# Side-chain replacements in a nanobody against translation initiation factor IF-3

The target is translation initiation factor IF-3 from a Verrucomicrobiota bacterium.

Target sequence: MKARVNLQIRAPEVRLVSENGKDLGLFSREQALEMVRRRGEDLVEIGPEAVPPVCQMIDYGKYRYRLQEARKGRSAT

Starting nanobody, numbered sequentially: QVQLQESGGGLVQAGGSLRLSCAASGSISSSGNMTWYRQAPGKQREWVATMLGNGEKLYASSVEGRFTLSRDNAKNTVYLQMNSLKPEDTAVYYCNLRTRRGEYWGQGTQVTVSS

The two are predicted to dock like this:
Amino acid sequence: MKARVNLQIRAPEVRLVSENGKDLGLFSREQALEMVRRRGEDLVEIGPEAVPPVCQMIDYGKYRYRLQEARKGRSAT
Amino acid sequence: QVQLQESGGGLVQAGGSLRLSCAASGSISSSGNMTWYRQAPGKQREWVATMLGNGEKLYASSVEGRFTLSRDNAKNTVYLQMNSLKPEDTAVYYCNLRTRRGEYWGQGTQVTVSS
């Protein structure tokens, strides 16, 4: 399943979490997008079914790498 | 009802420092986020830094290491200490408070950094 990233996220409000999963609270979509832009990161909708959706502030390449490593761990066990 | 007042702007030479203040009047009793934005002429307003209600601080990468947020709870004031200022930091700086009751903006304070 491919998570929505950056402009693909359409919810007007999001719950932000840090790269390490720390809850940062509620932000508007516009504010969250501006914050990741100014940090050189991406906004990744990791919890689309939550209300509001949970989005992570993280470099997309790092997100993809972590996802790949998690899938390898599940497959190995 | 909350009113925000920025102060501390001015003219400074490159490499200099300024401290901006955002003072809140009224009851700011809780978990609002206090954010600094800036806007240079002809550009879109940009996020600079946020003091979260829990005291955590987030910075745009262009200012991290040079700008520092702090808070004086007794005065209901958030400060932005701006060190190693550059001409590209020239802008009107606005403080914003976002709470569950609403969003509030200050009037802005001009910061001008000469080369």

All structures and binding effects described here are computed predictions, and none is an experimental measurement.

## CDR contacts around target L24 and F27

The first design carries L52G in CDR2, and its predicted binding strength grows greatly over that of the starting nanobody. The leucine rests against target L24 and F27, whereas glycine only grazes L24. The binder repositions, bringing its N33 and T50 onto target F27 and its L58 onto target R39. The bulky leucine may therefore obstruct a closer fit. This design becomes the reference, the best so far, on which further replacements are made.

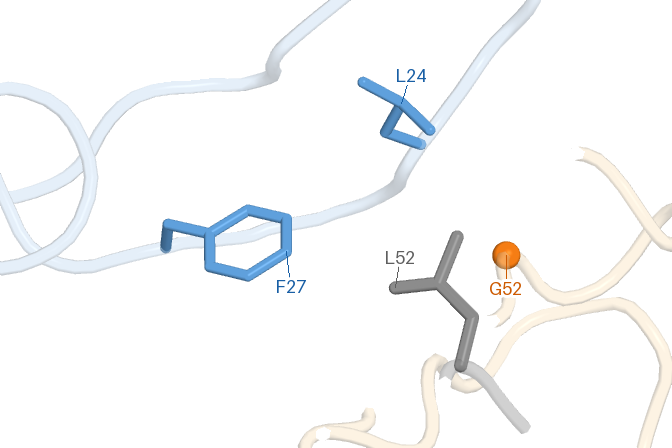
L52G beside target L24 and F27, with the old side chain in gray, the new one in orange and target residues in blue. Throughout, dashed lines are the polar contacts of just the one model drawn; the discussion ignores those that don't recur across predictions.

Introduced together, T35I (CDR1), G52A (CDR2) and R98Y (CDR3) improve predicted binding. I35 and A52 firm up marginal contacts with target F27 and L24, respectively. Y98 trades the arginine's salt bridge to target E13 for a hydrogen bond and lies across target L26, F27, S28 and Q31. Nonpolar surface plausibly suits this largely hydrophobic patch, although no replacement is tested alone. All three enter the reference.

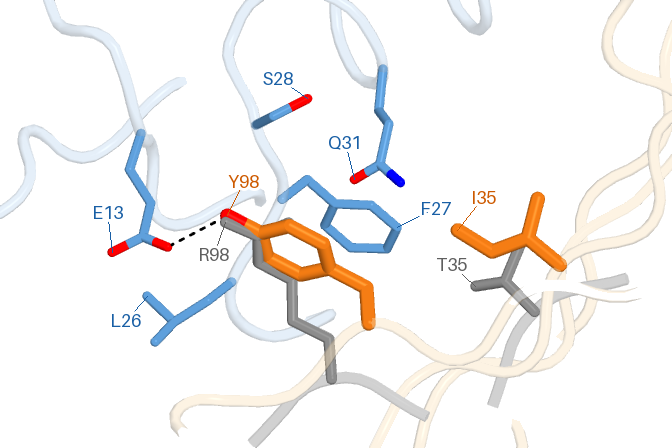
R98Y and T35I with target E13, L26, F27, S28 and Q31.

The binder bearing N33F (CDR1) and R100I (CDR3) is predicted to fall far short of the reference. There, N33 hydrogen-bonds to the backbone of target L26 and touches target F27, while R100 leans on target L26. Phenylalanine cannot supply that hydrogen bond, but the variant has no reliable placement on the target, so the cause is uncertain.

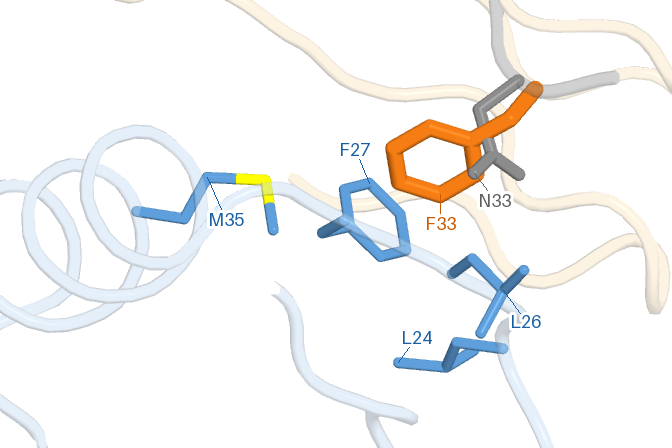
N33F overlaid on the reference pose, near target L24, L26, F27 and M35.

## Contacts with target Q31 and R39

The mutant combining Y59W in CDR2 with Y98G should bind far less avidly than the reference. Binder position 59 keeps its hydrogen bond to target R39, which it makes through the backbone. G98 retains none of the tyrosine's steady contacts, and binder I35 also leaves target F27. Removal of the ring at 98 is the likelier cause.

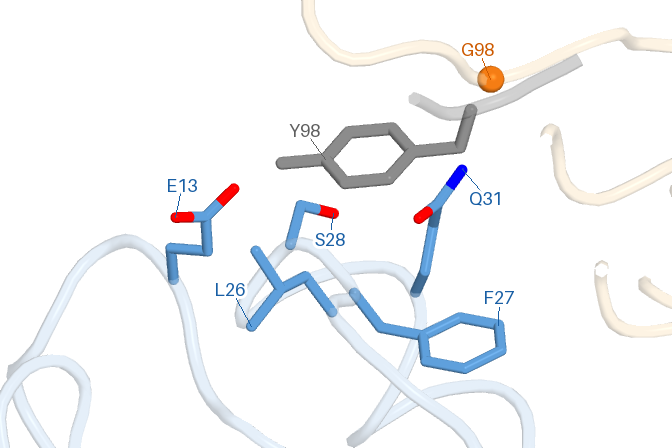
Y98G with target E13, L26, F27, S28 and Q31.

For the I35Y and Y59G variant, computed binding strength shrinks. Y35 stays on target F27 and adds a hydrogen bond to target Q31, while G59 preserves the backbone bond to target R39. These contacts do not explain the decline, and the reference is unchanged.

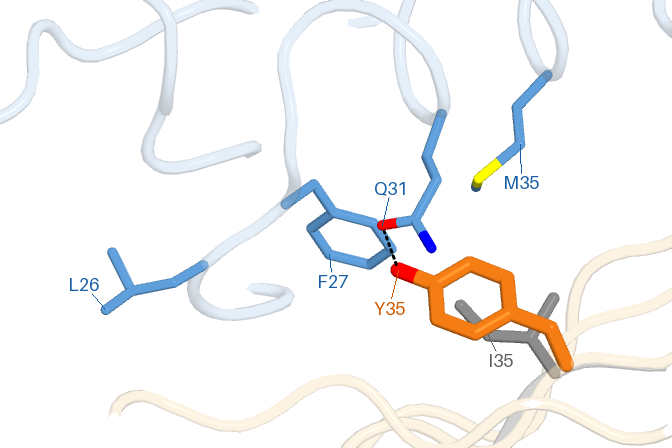
I35Y with target L26, F27, Q31 and M35.

Introduced into the reference, I35T and the CDR3 replacement G102E are a predicted improvement. The restored threonine gives up the isoleucine's packing against target F27 and only brushes target Q31. Position 102 makes no lasting contact before or after. The benefit may be indirect: binder N33 gains a hydrogen bond to target Q31, and binder R101 settles against target E13 and bonds to it through the backbone, although binder R100 slips off target L26. Both replacements are carried forward, with their separate effects unresolved.

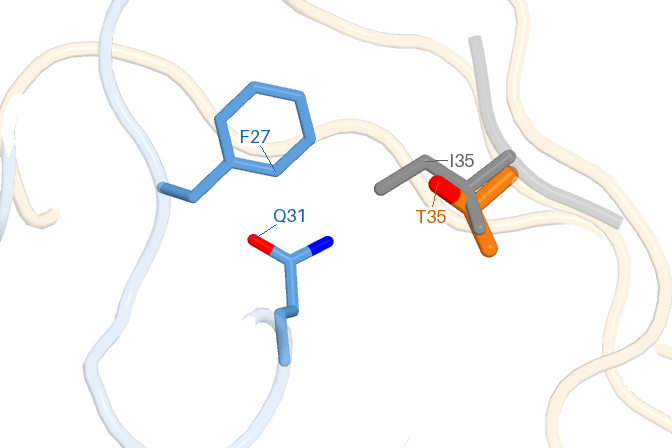
I35T with target F27 and Q31.

## CDR3 and its partner loops at the target strands

The binder bearing N33H and R101I greatly underperforms the new reference in the prediction. N33's hydrogen bonds to target L26 and Q31 disappear, as does R101's hold on target P12 and E13. In the altered pose, H33 merely skims target R37, and binder A52 and Y98 lose contacts too. One or both original residues probably help set the binder's orientation.

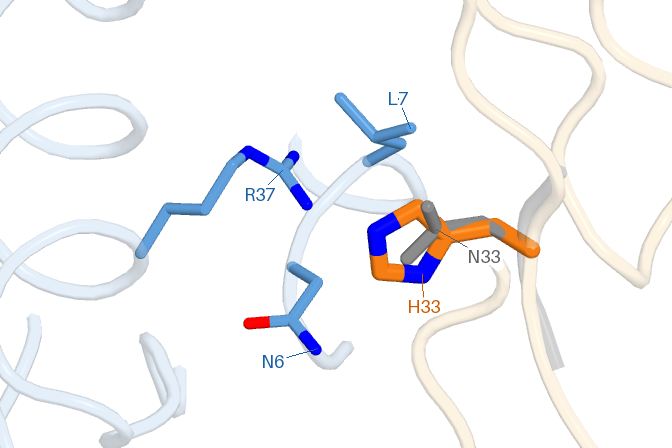
N33H near target N6, L7 and R37, with the previous binder overlaid on the new pose.

The mutant with E56D (CDR2), Y98R and R101Y should bind much less tightly than the reference. D56 preserves the glutamate's salt bridge to target K22 and its contact with target L24. The damage appears to lie in CDR3, where R98 reaches only target S28 out of the tyrosine's broad footprint and Y101 lets go of target P12 and E13.

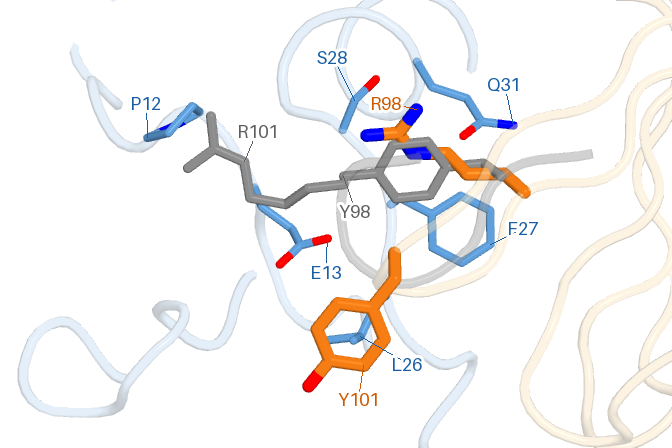
Y98R and R101Y with target P12, E13, L26, F27, S28 and Q31.

For the Y98N, R100N and R101Y variant, predicted binding strength drops sharply. No dependable complex emerges, so the new contacts are unknown. In the reference, R100 is only loosely associated with the target, whereas Y98 and R101 both hydrogen-bond to target E13 and cover the surface around it. Their removal is the more plausible explanation.

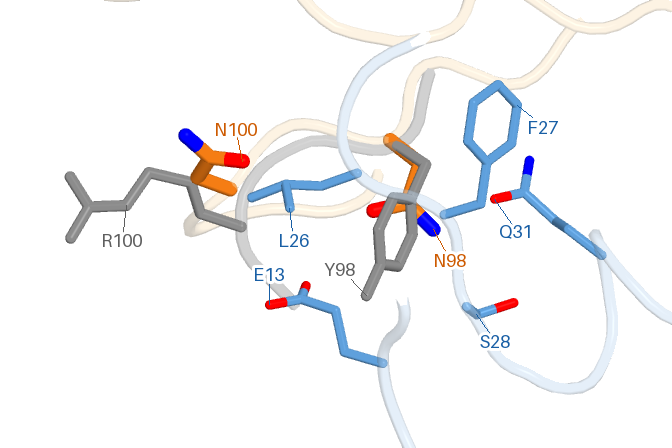
Y98N and R100N overlaid on the reference pose, with target E13, L26, F27, S28 and Q31.

Together, E56Q and Y98D are a large setback for modelled binding. Neutral Q56 still touches target L24 but forfeits the salt bridge to target K22. D98 holds none of the tyrosine's contacts, perhaps because a short acid is ill suited to a hydrophobic patch next to target E13. The binder also moves, losing the hydrogen bonds from its N33 to target Q31 and from its R101 to target E13.

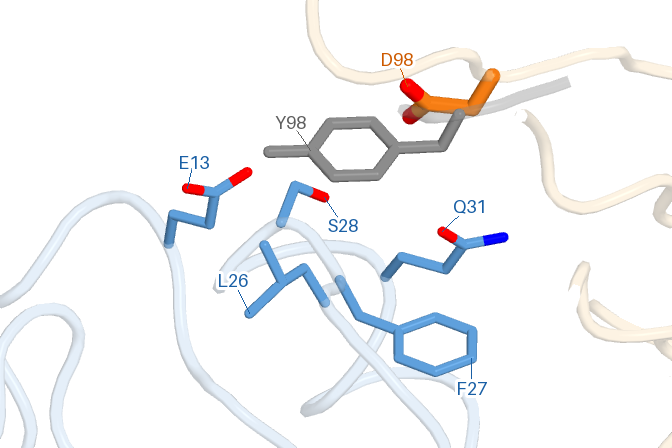
Y98D with target E13, L26, F27, S28 and Q31.

The binder bearing N33M, Y59W and R101Y is expected to perform far below the reference. Its position on the target is too uncertain for contacts to be assigned. Methionine lacks the amide with which N33 bonds to target L26 and Q31, and Y101 has already failed to engage the target in another design. Either may matter more than W59, since that position bonds to target R39 through its backbone.

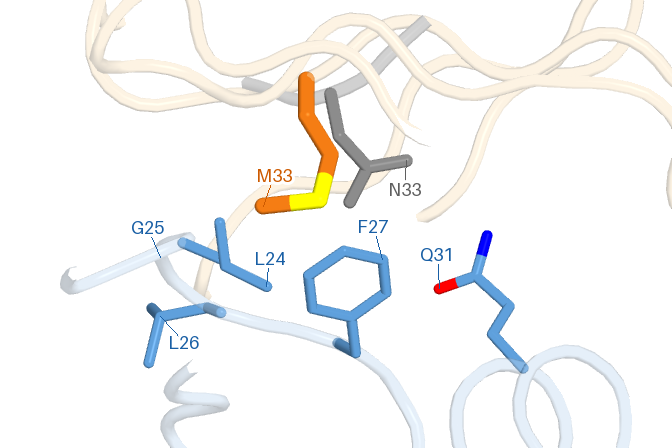
N33M with target L24, G25, L26, F27 and Q31.

The T35G, Y98T and R101E mutant should bind far less avidly than the reference. G35 loses only a faint contact with target Q31. T98 hydrogen-bonds to that glutamine but no longer covers target L26, F27 and S28. E101 disengages from target P12 and E13, possibly through repulsion between the two glutamates, although uncharged isoleucine and tyrosine lose these contacts as well.

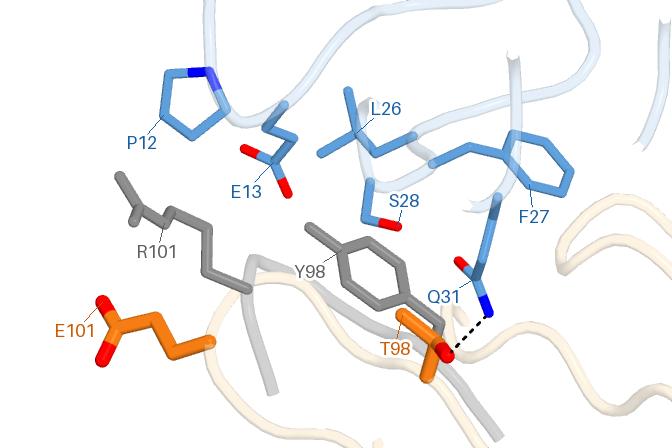
Y98T and R101E with target P12, E13, L26, F27, S28 and Q31.

For the N33F and R100L variant, computed binding strength falls steeply. As with the earlier N33F design, the binder cannot be placed with confidence. R100 makes little contact in this reference, which points to the exchange of a small hydrogen-bonding amide for a bulky ring at 33. Both designs also alter position 100, however, so its role remains open.

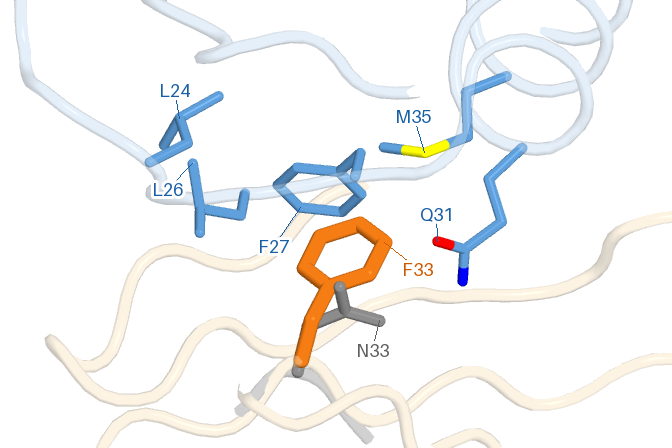
N33F overlaid on the reference pose, near target L24, L26, F27, Q31 and M35.

## CDR2 along target K22 to F27

Introduced alone, G53Y is roughly neutral for predicted binding. The glycine scarcely reaches target L24, whereas tyrosine hydrogen-bonds to target D23 and lies along D23, L24 and G25. The added contacts bring no evident gain, for reasons the structure does not reveal, and the reference keeps G53.

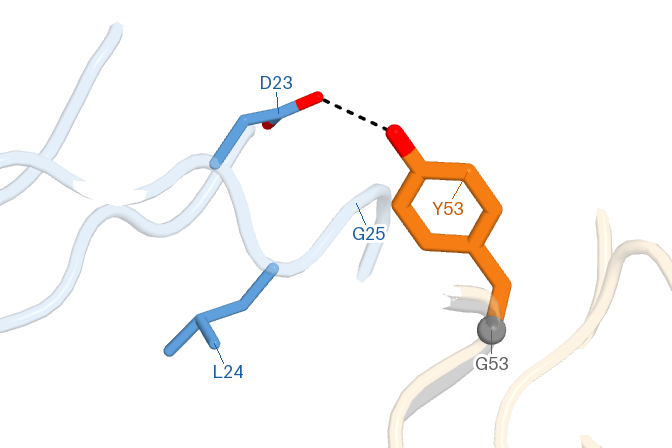
G53Y with target D23, L24 and G25.

The binder bearing T50S is predicted to perform like the reference. Without the threonine's methyl group, contact with target F27 becomes marginal. Binder L58 meanwhile comes to rest on target M35, which may compensate. T50 is retained.

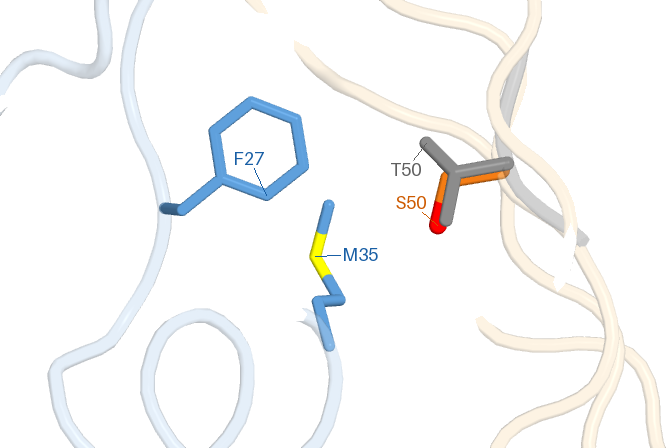
T50S with target F27 and M35.

The A52W, N54F and R100K mutant should bind much more weakly than the reference. W52 extends the alanine's contact with target L24, bonding to its backbone and reaching target F27. However, F54 loses the asparagine's hydrogen bond to the backbone of target D23, K100 makes no stable contact, and binder E56 leaves target L24. A penalty for bulk at 52 would agree with the L52G result, but this design does not isolate it.

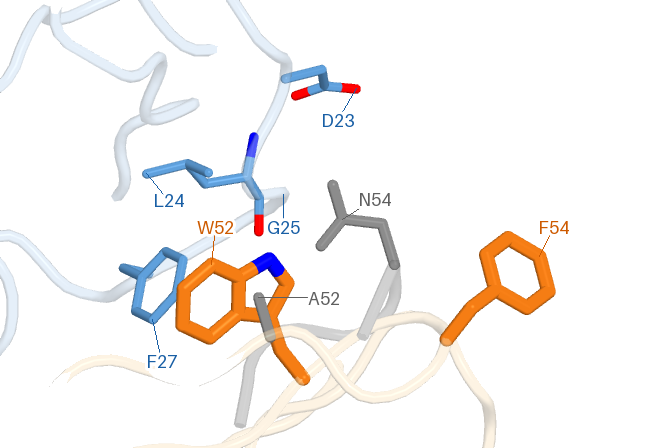
A52W and N54F with target D23, L24, G25 and F27.

For the N54S variant, predicted binding strength persists at about the reference level. Serine gives up the hydrogen bond to the backbone of target D23 and only brushes D23 and L24. That bond thus appears dispensable, and its loss alone is unlikely to explain the preceding result. N54 stays in the reference.

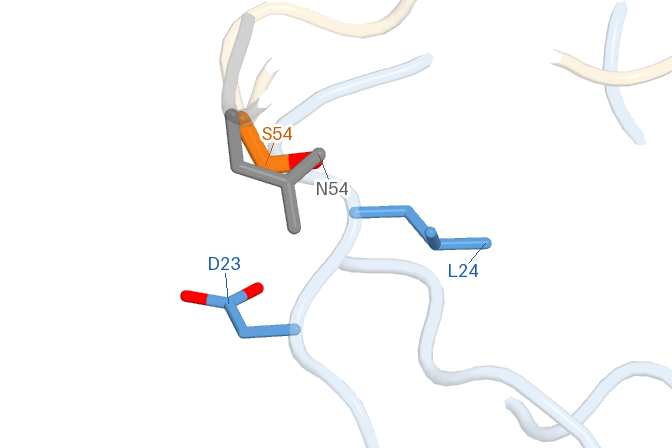
N54S with target D23 and L24.

## The target surface from F27 across to P12

Introduced together, T50L and Y98W are a major setback for predicted binding. L50 maintains contact with target F27. W98 still covers target L26 and F27 but loses the tyrosine's contacts with target E13, S28 and Q31. The binder shifts, breaking the links from its N33, E56 and R101 to target Q31, K22 and E13, respectively. One or both larger side chains may be too big for the reference arrangement.

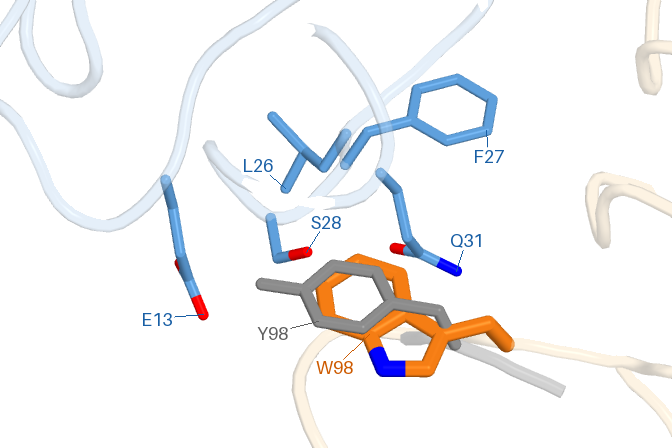
Y98W with target E13, L26, F27, S28 and Q31.

The binder bearing N54D, R100W and R101N is predicted to underperform the reference. D54 loses the hydrogen bond to target D23 and puts a negative charge near that acid, while W100 gains firmer contact with target L26. N101 keeps the backbone bond to target E13 but not the arginine's packing against P12 and E13. The lost packing or the added charge could account for the decline.

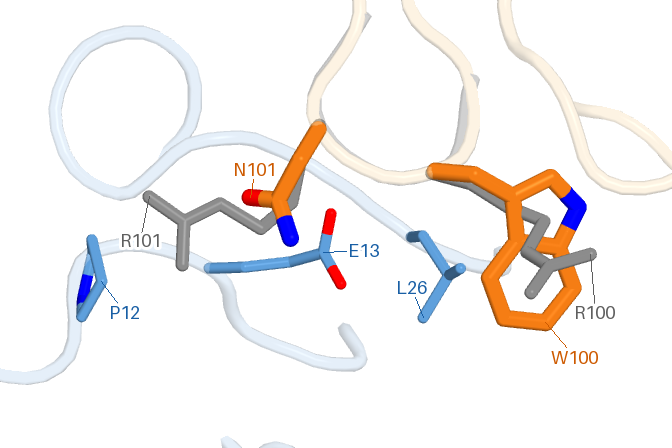
R101N and R100W with target P12, E13 and L26.

## The interface as a whole

The best design overall is the reference established by I35T and G102E. It differs from the starting nanobody by L52A, R98Y and G102E and is predicted to bind far better, with a confidently modelled interface.

Final sequence: QVQLQESGGGLVQAGGSLRLSCAASGSISSSGNMTWYRQAPGKQREWVATMAGNGEKLYASSVEGRFTLSRDNAKNTVYLQMNSLKPEDTAVYYCNLYTRREEYWGQGTQVTVSS

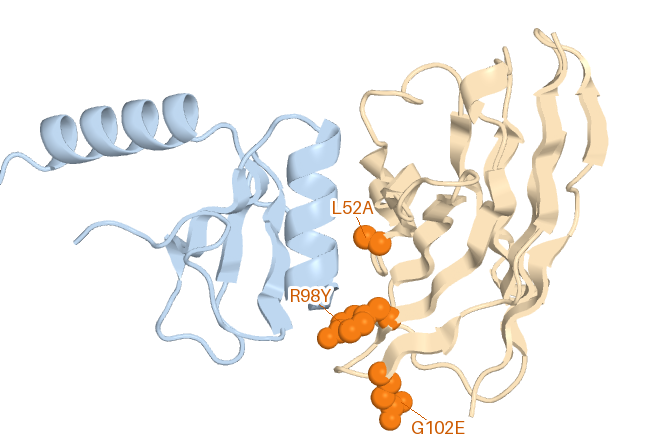
The final complex, with the target in pale blue, the binder in pale orange and side chains that differ from the start as orange spheres.

The predictions favor a binder that covers target L26 and F27 while hydrogen-bonding to the polar groups around them. Tyrosine at binder position 98 does both, reaching target E13. Asparagine at 33 bonds to target Q31 and the L26 backbone, and the long arginine at 101 lies against target P12 and E13. Every design that replaces one of these three fares worse, though always with other replacements present.

In CDR2, the predictions favor a small residue, glycine or alanine, at 52 beside target L24. An acid at 56 preserves the salt bridge to target K22. Serine at 50 or 54 and tyrosine at 53 are each tolerated without gain. On the target helix, binder E46 pairs with R38, binder W47 spans E34, M35, R38 and R39, and binder Y59 and S61 add backbone hydrogen bonds. Of these four, only Y59 is varied, so the need for the others is untested.

The predictions argue against bulk at 33 and 52, a short or charged side chain at 98, and enlarging 50 and 98 together. Extra contacts at a single position do not reliably improve modelled binding, which appears to depend more on letting all three CDRs sit against the target at once.